# Reading a nanobody interface with a YbaB/EbfC protein

The starting design is a 126-residue nanobody set against a YbaB/EbfC DNA-binding family protein from Thermomonosporaceae. All structures and binding outcomes here are computed predictions rather than laboratory measurements.

Target sequence: MSEFGDLANMDIDRLLRISEEYSAKVQEMQERSADLKGHAESKDRRIKVTCTVDGGITDIDIDPRAMRMSAANFAETLKTLIHEANADLQRQLSELMTETYGAEANPLSFKDNQKEAHERVEAAAAMFDRTLEDAMTELSRISKQLGL

Starting design: EVQLLESGGGEVQPGGSLRLSCAASGFTVSSYIMSWYRQAPGKQREWVSTIETDGDIEYAESVKGRFTISRDNAKNTLYLQMSSLRAEDTAVYYCAAFYITGKWISWNGNNARMYWGQGTLVTVKP

Predicted structure:
């Protein structure tokens, strides 16, 4: 009875320490991923796109000389840059996930670490889809303002 | 209030010349990026030429060596001298003034505005 109780207490203390270390890793992942930025720019460097995990597309900067291309070419260029910025962000998230979860493997925390990382990647993909729709809406507004 | 009034359009034979004028009011032509655009029937508007605030000039490849952009700051007027005109130069020509604060048109800012004239028709008869 005493030896069984001591073993149960020792197992509980170990599980609590593991849980606290896992929670710290999850929080570190969340904080670092929020700072990541995906970037892309056109070949002529006249259009630049920036996106984040939580904010979607946060910046589109356009050199006025980009307005010399046709509307069709401009739209295709912007679509390409938005996809490239998202791919850059997803690459950084994948690298962060490997760095964060590969070093602290534990049977009880390993499954939760993979689930959390997977959920962050899924959330970023969903944000991108909404952000693309918002970007096209805002680009239409800017085009009207400029009379294009 | 900003206004741009084009004039000088008309009919011309191939190889002929015309000078387009764009009288500006409400701003100084040297303070804005000034451009000519054109739109042929059934086509998208295309860029022709720009004169920057610092005087740098650029032309679309299709008009290089045939068209000359200039401005007269005393008359507050933009010009497009067109020579060696071809049938494919037939279009409505628009004067445009572009105002921007900073270098970039910003996603979240209202930092740029483009003003357009009414257009003047140039017809090059076959």
């Amino acid at each position: 009875m005493s030896e069984f109780g001591d073993l149960a207490n020792m197992d509980i203390d170990r599980l609590l320490r593991i849980s606290e270390e896992y929670s710290a890793k999850v929080q570190e992942m969340q904080e670092r991923s929020a700072d990541l930025k995906g970037h892309a720019e056109s070949k002529d460097r006249r259009i630049k796109v920036t996106c984040t995990v939580d904010g979607g597309i946060t910046d589109i900067d356009i050199d006025p000389r980009a307005m010399r291309m046709s509307a069709a070419n401009f739209a295709e260029t912007l679509k390409t840059l938005i996809h490239e910025a998202n791919a850059d962000l997803q690459r950084q998230l994948s690298e962060l996930m490997t760095e964060t979860y590969g070093a602290e493997a534990n049977p009880l925390s390993f499954k939760d670490n993979q689930k959390e990382a997977h959920e962050r990647v899924e959330a970023a993909a969903a944000m991108f889809d909404r952000t693309l729709e918002d970007a096209m809406t805002e680009l239409s507004r800017i085009s009207k303002q400029l009379g294009l | 209030e900003v206004q741009l009034l084009e004039s000088g359009g008309g009919e011309v034979q191939p190889g002929g010349s015309l000078r387009l004028s764009c009288a500006a009011s409400g701003f100084t032509v040297s303070s804005y990026i000034m451009s000519w655009y054109r739109q042929a029937p059934g086509k998208q508007r295309e860029w022709v030429s720009t004169i920057e605030t610092d005087g740098d000039i650029e032309y679309a490849e299709s008009v290089k060596g045939r068209f000359t952009i200039s401005r007269d700051n005393a008359k507050n007027t933009l010009y497009l001298q067109m020579s060696s005109l071809r049938a494919e130069d037939t279009a409505v020509y628009y004067c445009a003034a572009f105002y921007i604060t900073g270098k970039w048109i910003s996603w979240n800012g209202n930092n740029a505005r483009m003003y357009w004239g009414q257009g003047t028709l140039v017809t090059v008869k076959p």

Numbering is sequential along each chain, not by an antibody scheme. The binder's CDR3 lies along a target strand, where I105 and W107 form backbone hydrogen bonds with target I62 and I60. Nearby, binder W104 covers a charged patch, while F98 and I100 rest on target P64. In CDR2, E52 and E58 form salt bridges with R68 on a target helix. The end of CDR3 and parts of the framework reach target Q145 through G147.

## 1. W107→L

Problem: What happens when leucine replaces this CDR3 tryptophan?

Solution: Predicted binding is about the same, and the start remains the current lead. Leucine keeps the packing against target I60 and E138 but gives up D59, A135 and the backbone bond to I60. A new backbone hydrogen bond to target R141 may compensate.

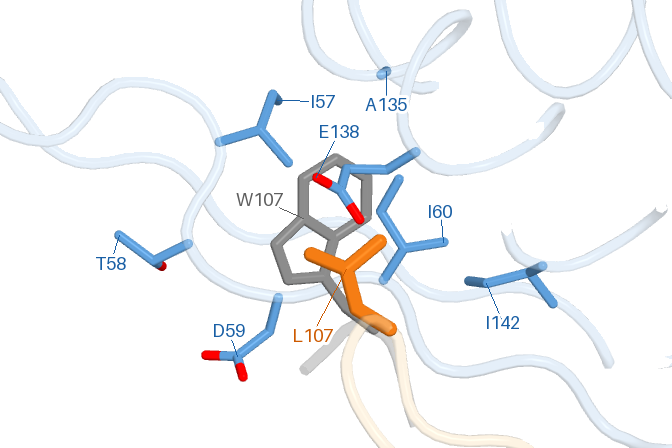
W107→L, with the old side chain gray, the new one orange, and target residues including I60 and E138 blue. In every panel, a dashed line is a polar contact in that particular model; the discussion ignores those that don't recur across predictions.

## 2. E52→Q

Problem: How does the design fare with a neutral glutamine for this CDR2 glutamate?

Solution: It is predicted to bind worse. E52 forms a salt bridge with target R68, and the variant cannot be placed reliably. Since glutamine has nearly the same shape, the missing charge is the likely cause.

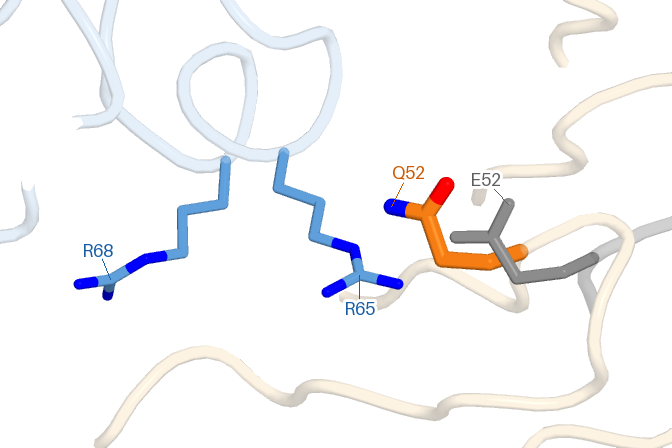
E52→Q beside target R65 and R68.

## 3. T50→I

Problem: What follows if CDR2's T50 becomes isoleucine?

Solution: The result is a predicted loss. Threonine only grazes target R68, and no dependable pose emerges with isoleucine. A larger, nonpolar group may sit poorly near that charge, though so light a contact settles little.

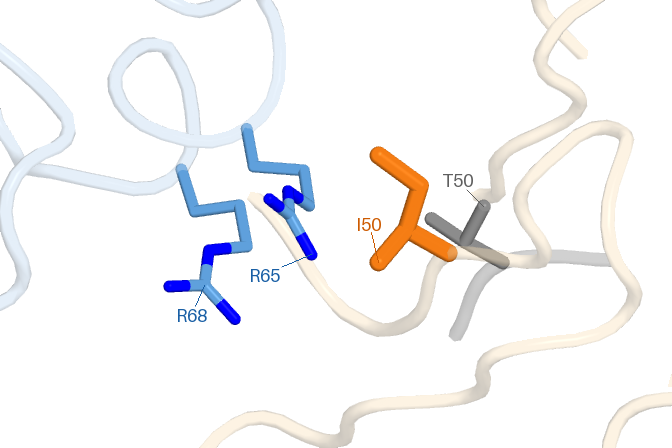
T50→I with target R65 and R68.

## 4. W104→G

Problem: Suppose CDR3's W104 becomes glycine. What should we expect?

Solution: This variant is expected to be a weaker binder. The tryptophan spreads over target R46, K48, D61, I62 and D63. Glycine has no side chain to cover that surface, which may be why its complex is uncertain.

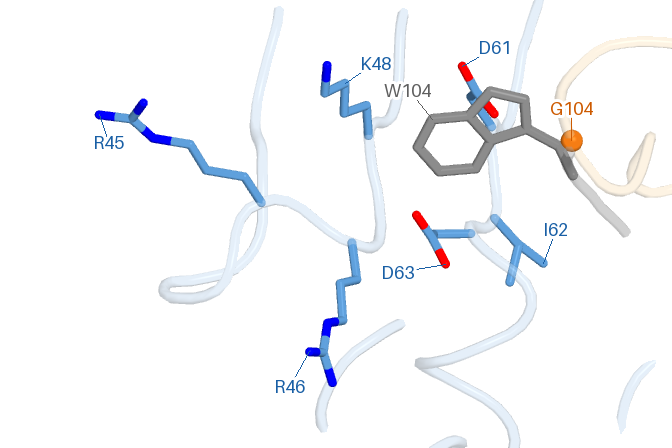
W104→G among target R46, K48 and D61 through D63.

## 5. E58→D

Problem: What does shortening this CDR2 acid by one carbon do?

Solution: It brings a predicted gain, and D58 enters the current lead. Both acids form a salt bridge with target R68, so the contacts alone do not explain the difference. Perhaps the shorter side chain gives up less freedom when it pairs.

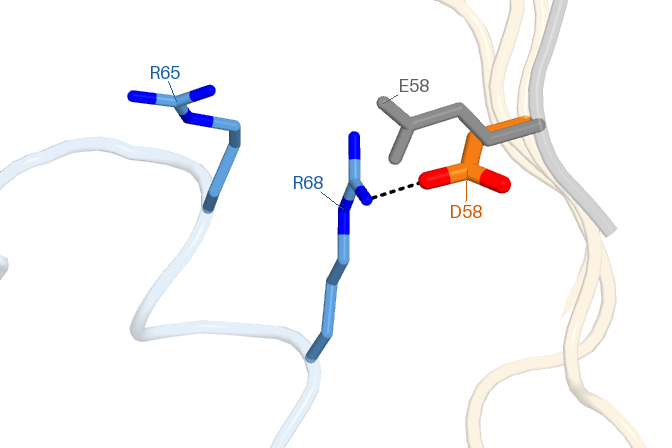
E58→D near target R65 and R68.

## 6. W107→Y

Problem: How does tyrosine compare with tryptophan at binder position 107?

Solution: The prediction is essentially level, so W107 stays. Tyrosine preserves the backbone bond to target I60 and the packing on I60 and E138. It no longer lies against target D59 or A135, which, as with leucine, seem dispensable.

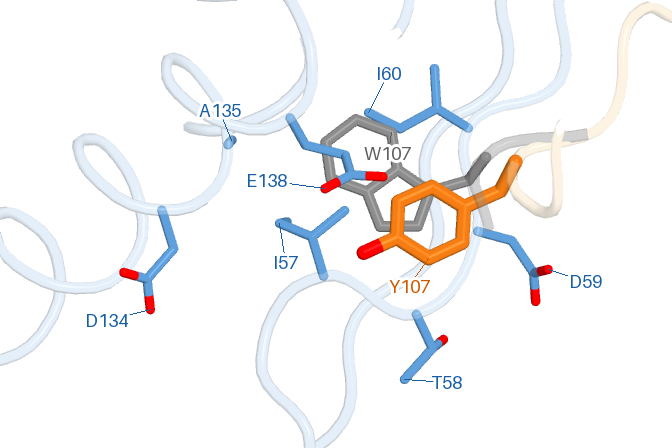
W107→Y with target D59, I60, A135 and E138.

## 7. W104→G

Problem: With D58 now in the binder, what does glycine at 104 do?

Solution: The predicted loss is large. The ring's packing across target R46, K48 and D61 through D63 is again removed, and again no trustworthy pose results. The shorter CDR2 acid apparently cannot make up for it.

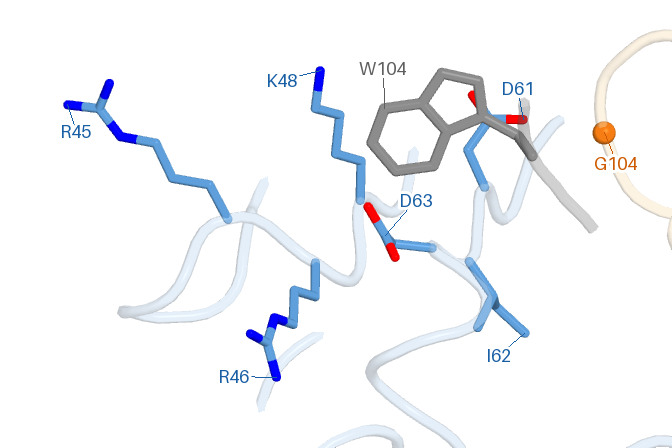
W104→G laid onto the earlier design's pose, with target R46, K48 and D61 through D63.

## 8. W107→P

Problem: What if proline takes binder position 107?

Solution: The design is predicted to bind far worse, and its placement is unresolved. W107 pairs its backbone with target I60. Proline lacks an amide hydrogen and restricts the chain's shape. Because leucine loses that pairing at no evident cost, a distorted loop is a likelier explanation than the bond alone.

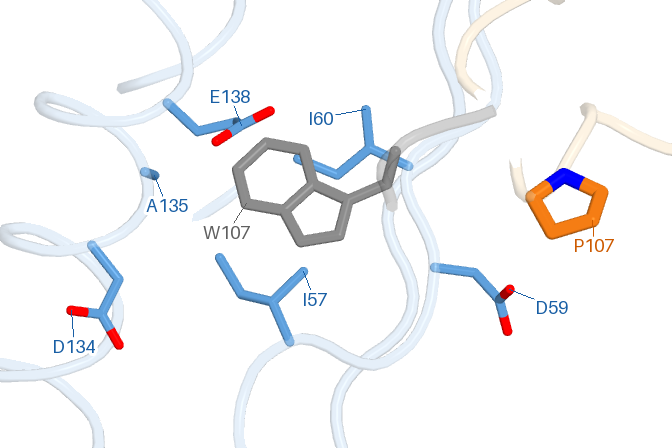
W107→P overlaid on the earlier design's pose, near target D59, I60 and E138.

## 9. S106→G

Problem: What comes of trimming this CDR3 serine to glycine?

Solution: A much weaker binder is expected. Serine only brushes target I60, yet the variant has no convincing pose. Position 106 lies between the binder residues that pair with the target strand, so glycine's flexibility may unsettle that stretch.

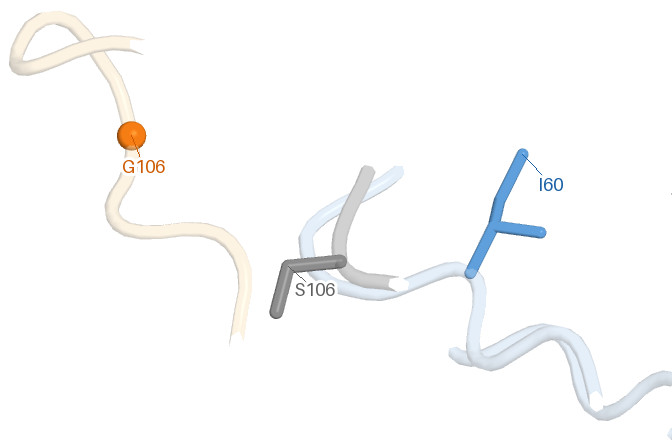
S106→G placed on the earlier design's pose, beside target I60.

## 10. N108→P

Problem: How does CDR3 respond to proline in place of N108?

Solution: The variant is predicted to bind better, and P108 joins D58 in the current lead. Asparagine has no lasting target contact, and proline just skims target T58. Elsewhere, binder S106 gains a hydrogen bond to target D61, while binder M114 loses its packing on target L146 and W116 its hydrogen bond there. Proline may help by holding the loop in a shape suited to the strand.

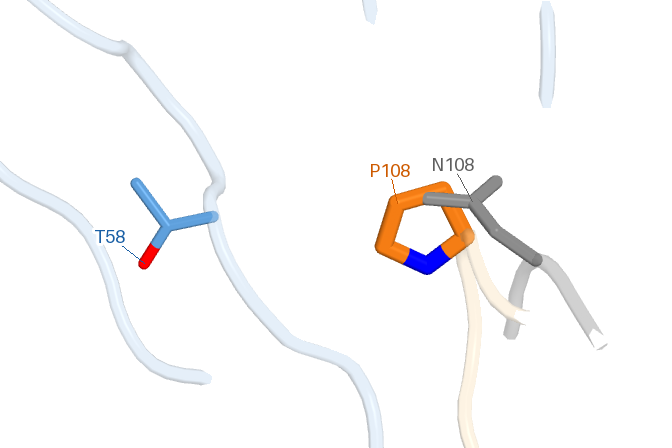
N108→P next to target T58.

## 11. W104→R

Problem: What changes when binder position 104 carries arginine?

Solution: Predicted binding hardly moves, and W104 is retained. Arginine still packs on target D61 through D63, adding salt bridges to D61 and D63 and hydrogen bonds to the target backbone at R45 and R46. These may be offset by the like charge of nearby target K48, and by binder I105 and S106 losing their contacts with target P64 and D61, respectively.

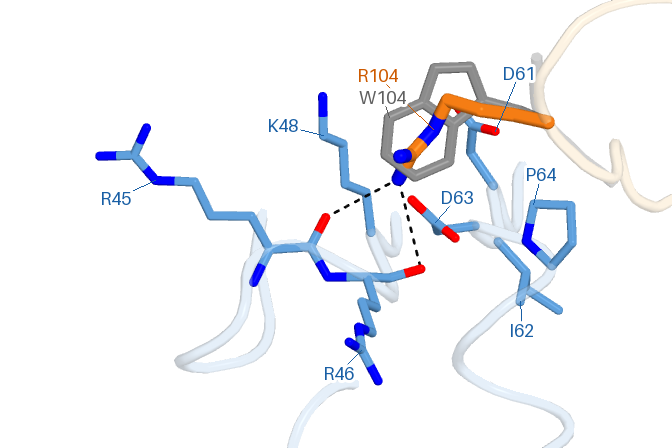
W104→R amid target R45, R46, K48, D61 and D63.

## 12. W107→M

Problem: Where does methionine at binder position 107 leave the design?

Solution: It suffers a large predicted loss, with no reliable pose. In the current lead, W107 packs on target I57 and I60 and pairs with the I60 backbone. Flexible methionine may fill this site poorly, but leucine and tyrosine are tolerated in designs without P108, so the altered loop could also matter.

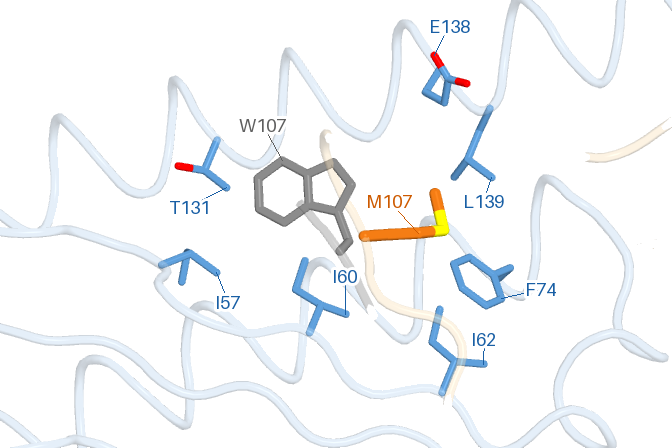
W107→M with target I57, I60, I62 and E138.

## 13. K103→M

Problem: What is the effect of exchanging this CDR3 lysine for methionine?

Solution: The design is expected to be a far weaker binder. Lysine makes only glancing contact with target P64, which does not explain why the variant lacks a clear pose. Longer-range attraction to target D63 is one possibility.

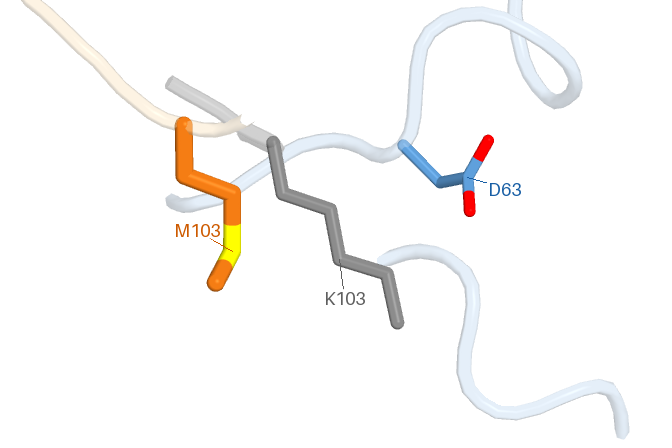
K103→M laid onto the earlier design's pose, near target D63.

## 14. D58→Y

Problem: And if CDR2's D58 becomes tyrosine?

Solution: Binding is predicted to be much worse. Aspartate pairs with target R68, whereas the bulky, neutral ring cannot form a salt bridge, and the modelled complex becomes uncertain. Together with step 2, this suggests that R68 favors acidic partners.

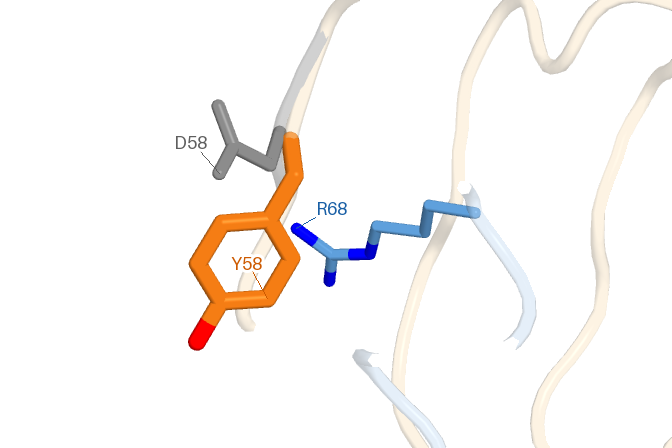
D58→Y overlaid on the earlier design's pose, beside target R68.

## 15. F98→L

Problem: How does leucine compare with this CDR3 phenylalanine?

Solution: The variant is expected to be a stronger binder, so the current lead now carries D58, L98 and P108. Either side chain packs on target P64, but with leucine, binder framework Q44 gains a hydrogen bond to the backbone of target A72. The smaller residue may let the framework settle closer.

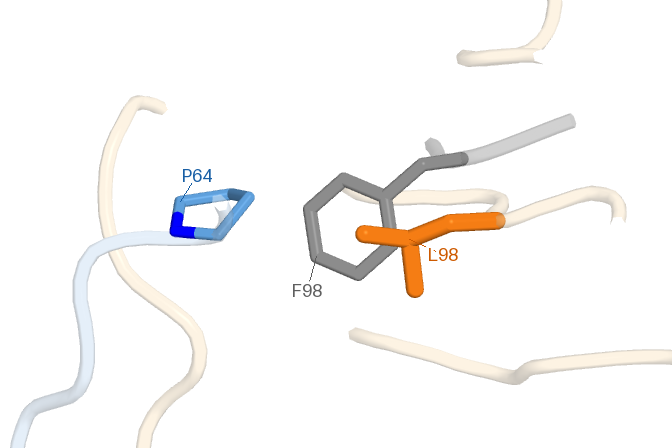
F98→L against target P64.

## 16. L98→W

Problem: What does tryptophan do at that same position?

Solution: It produces a large predicted loss. Its packing is on target M67 instead of P64, and binder Q44 loses its bond to target A72. The order of leucine, then phenylalanine, then tryptophan suggests that room here is limited.

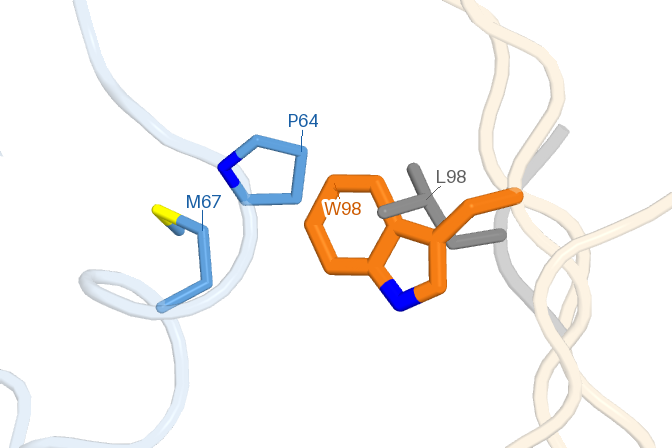
L98→W with target P64 and M67.

## 17. A112→V

Problem: Late in CDR3, what happens when A112 grows into valine?

Solution: The design is predicted to bind far worse. Alanine scarcely meets target L146, while valine's backbone hydrogen-bonds to target Q145 and binder W116 gains packing on L146. Added contacts do not explain a loss, though the branched side chain may strain the loop.

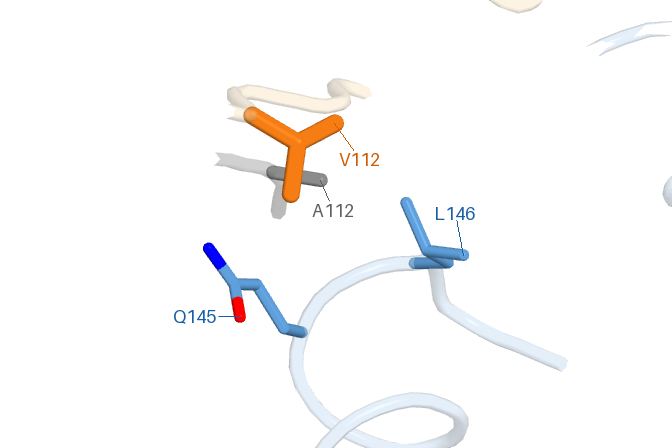
A112→V beside target Q145 and L146.

## 18. I105→L

Problem: What results from swapping CDR3's I105 for its isomer, leucine?

Solution: A much weaker binder is expected, and the current lead stands. Isoleucine pairs its backbone with target I62 and packs on I62 and P64, while the leucine variant has no credible placement. Branching next to the backbone favors an extended chain, which may be what this pairing needs.

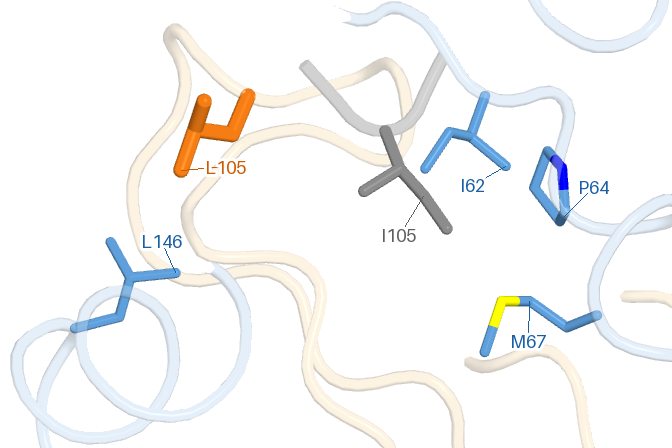
I105→L placed on the earlier design's pose, with target I62, P64 and M67.

## The final design and what the target wants

The best design of the series carries E58→D, F98→L and N108→P. It is predicted to bind far better than the start, with moderate confidence in the modelled interface.

Final design: EVQLLESGGGEVQPGGSLRLSCAASGFTVSSYIMSWYRQAPGKQREWVSTIETDGDIDYAESVKGRFTISRDNAKNTLYLQMSSLRAEDTAVYYCAALYITGKWISWPGNNARMYWGQGTLVTVKP

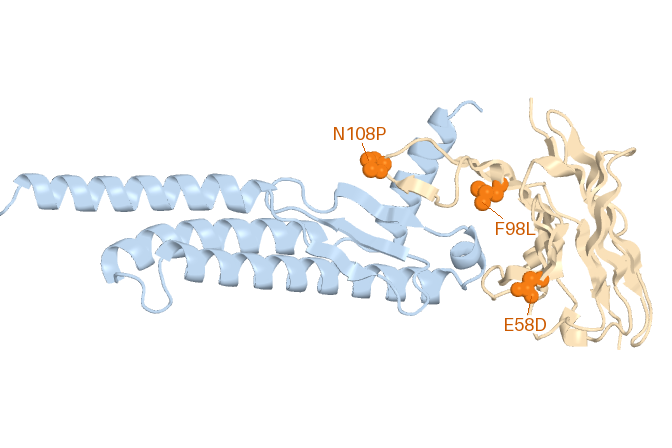
The whole final complex, with the target pale blue, the binder pale orange and the side chains that differ from the start as orange spheres.

The predictions favor a CDR3 that pairs its backbone with the target strand at I60 and I62. On the binder, that means isoleucine at 105, serine at 106 to reach target D61, and proline at 108. Tryptophan at 107 packs on target I57, I60, E138 and I142, although leucine and tyrosine do about as well in earlier designs. Binder position 104 calls for a large side chain, tryptophan or arginine, over target D61 through D63.

On the neighboring target helix, the predictions favor meeting R68 with binder acids E52 and D58, alongside framework W47. Target P64 suits moderately sized nonpolar partners, here binder I33, L98 and I100.

In the binder, the predictions argue against removing the charge at 52, 58 or 103, adding bulk at 50, 98 or 112, and placing glycine at 104 or 106, leucine at 105, or proline or methionine at 107.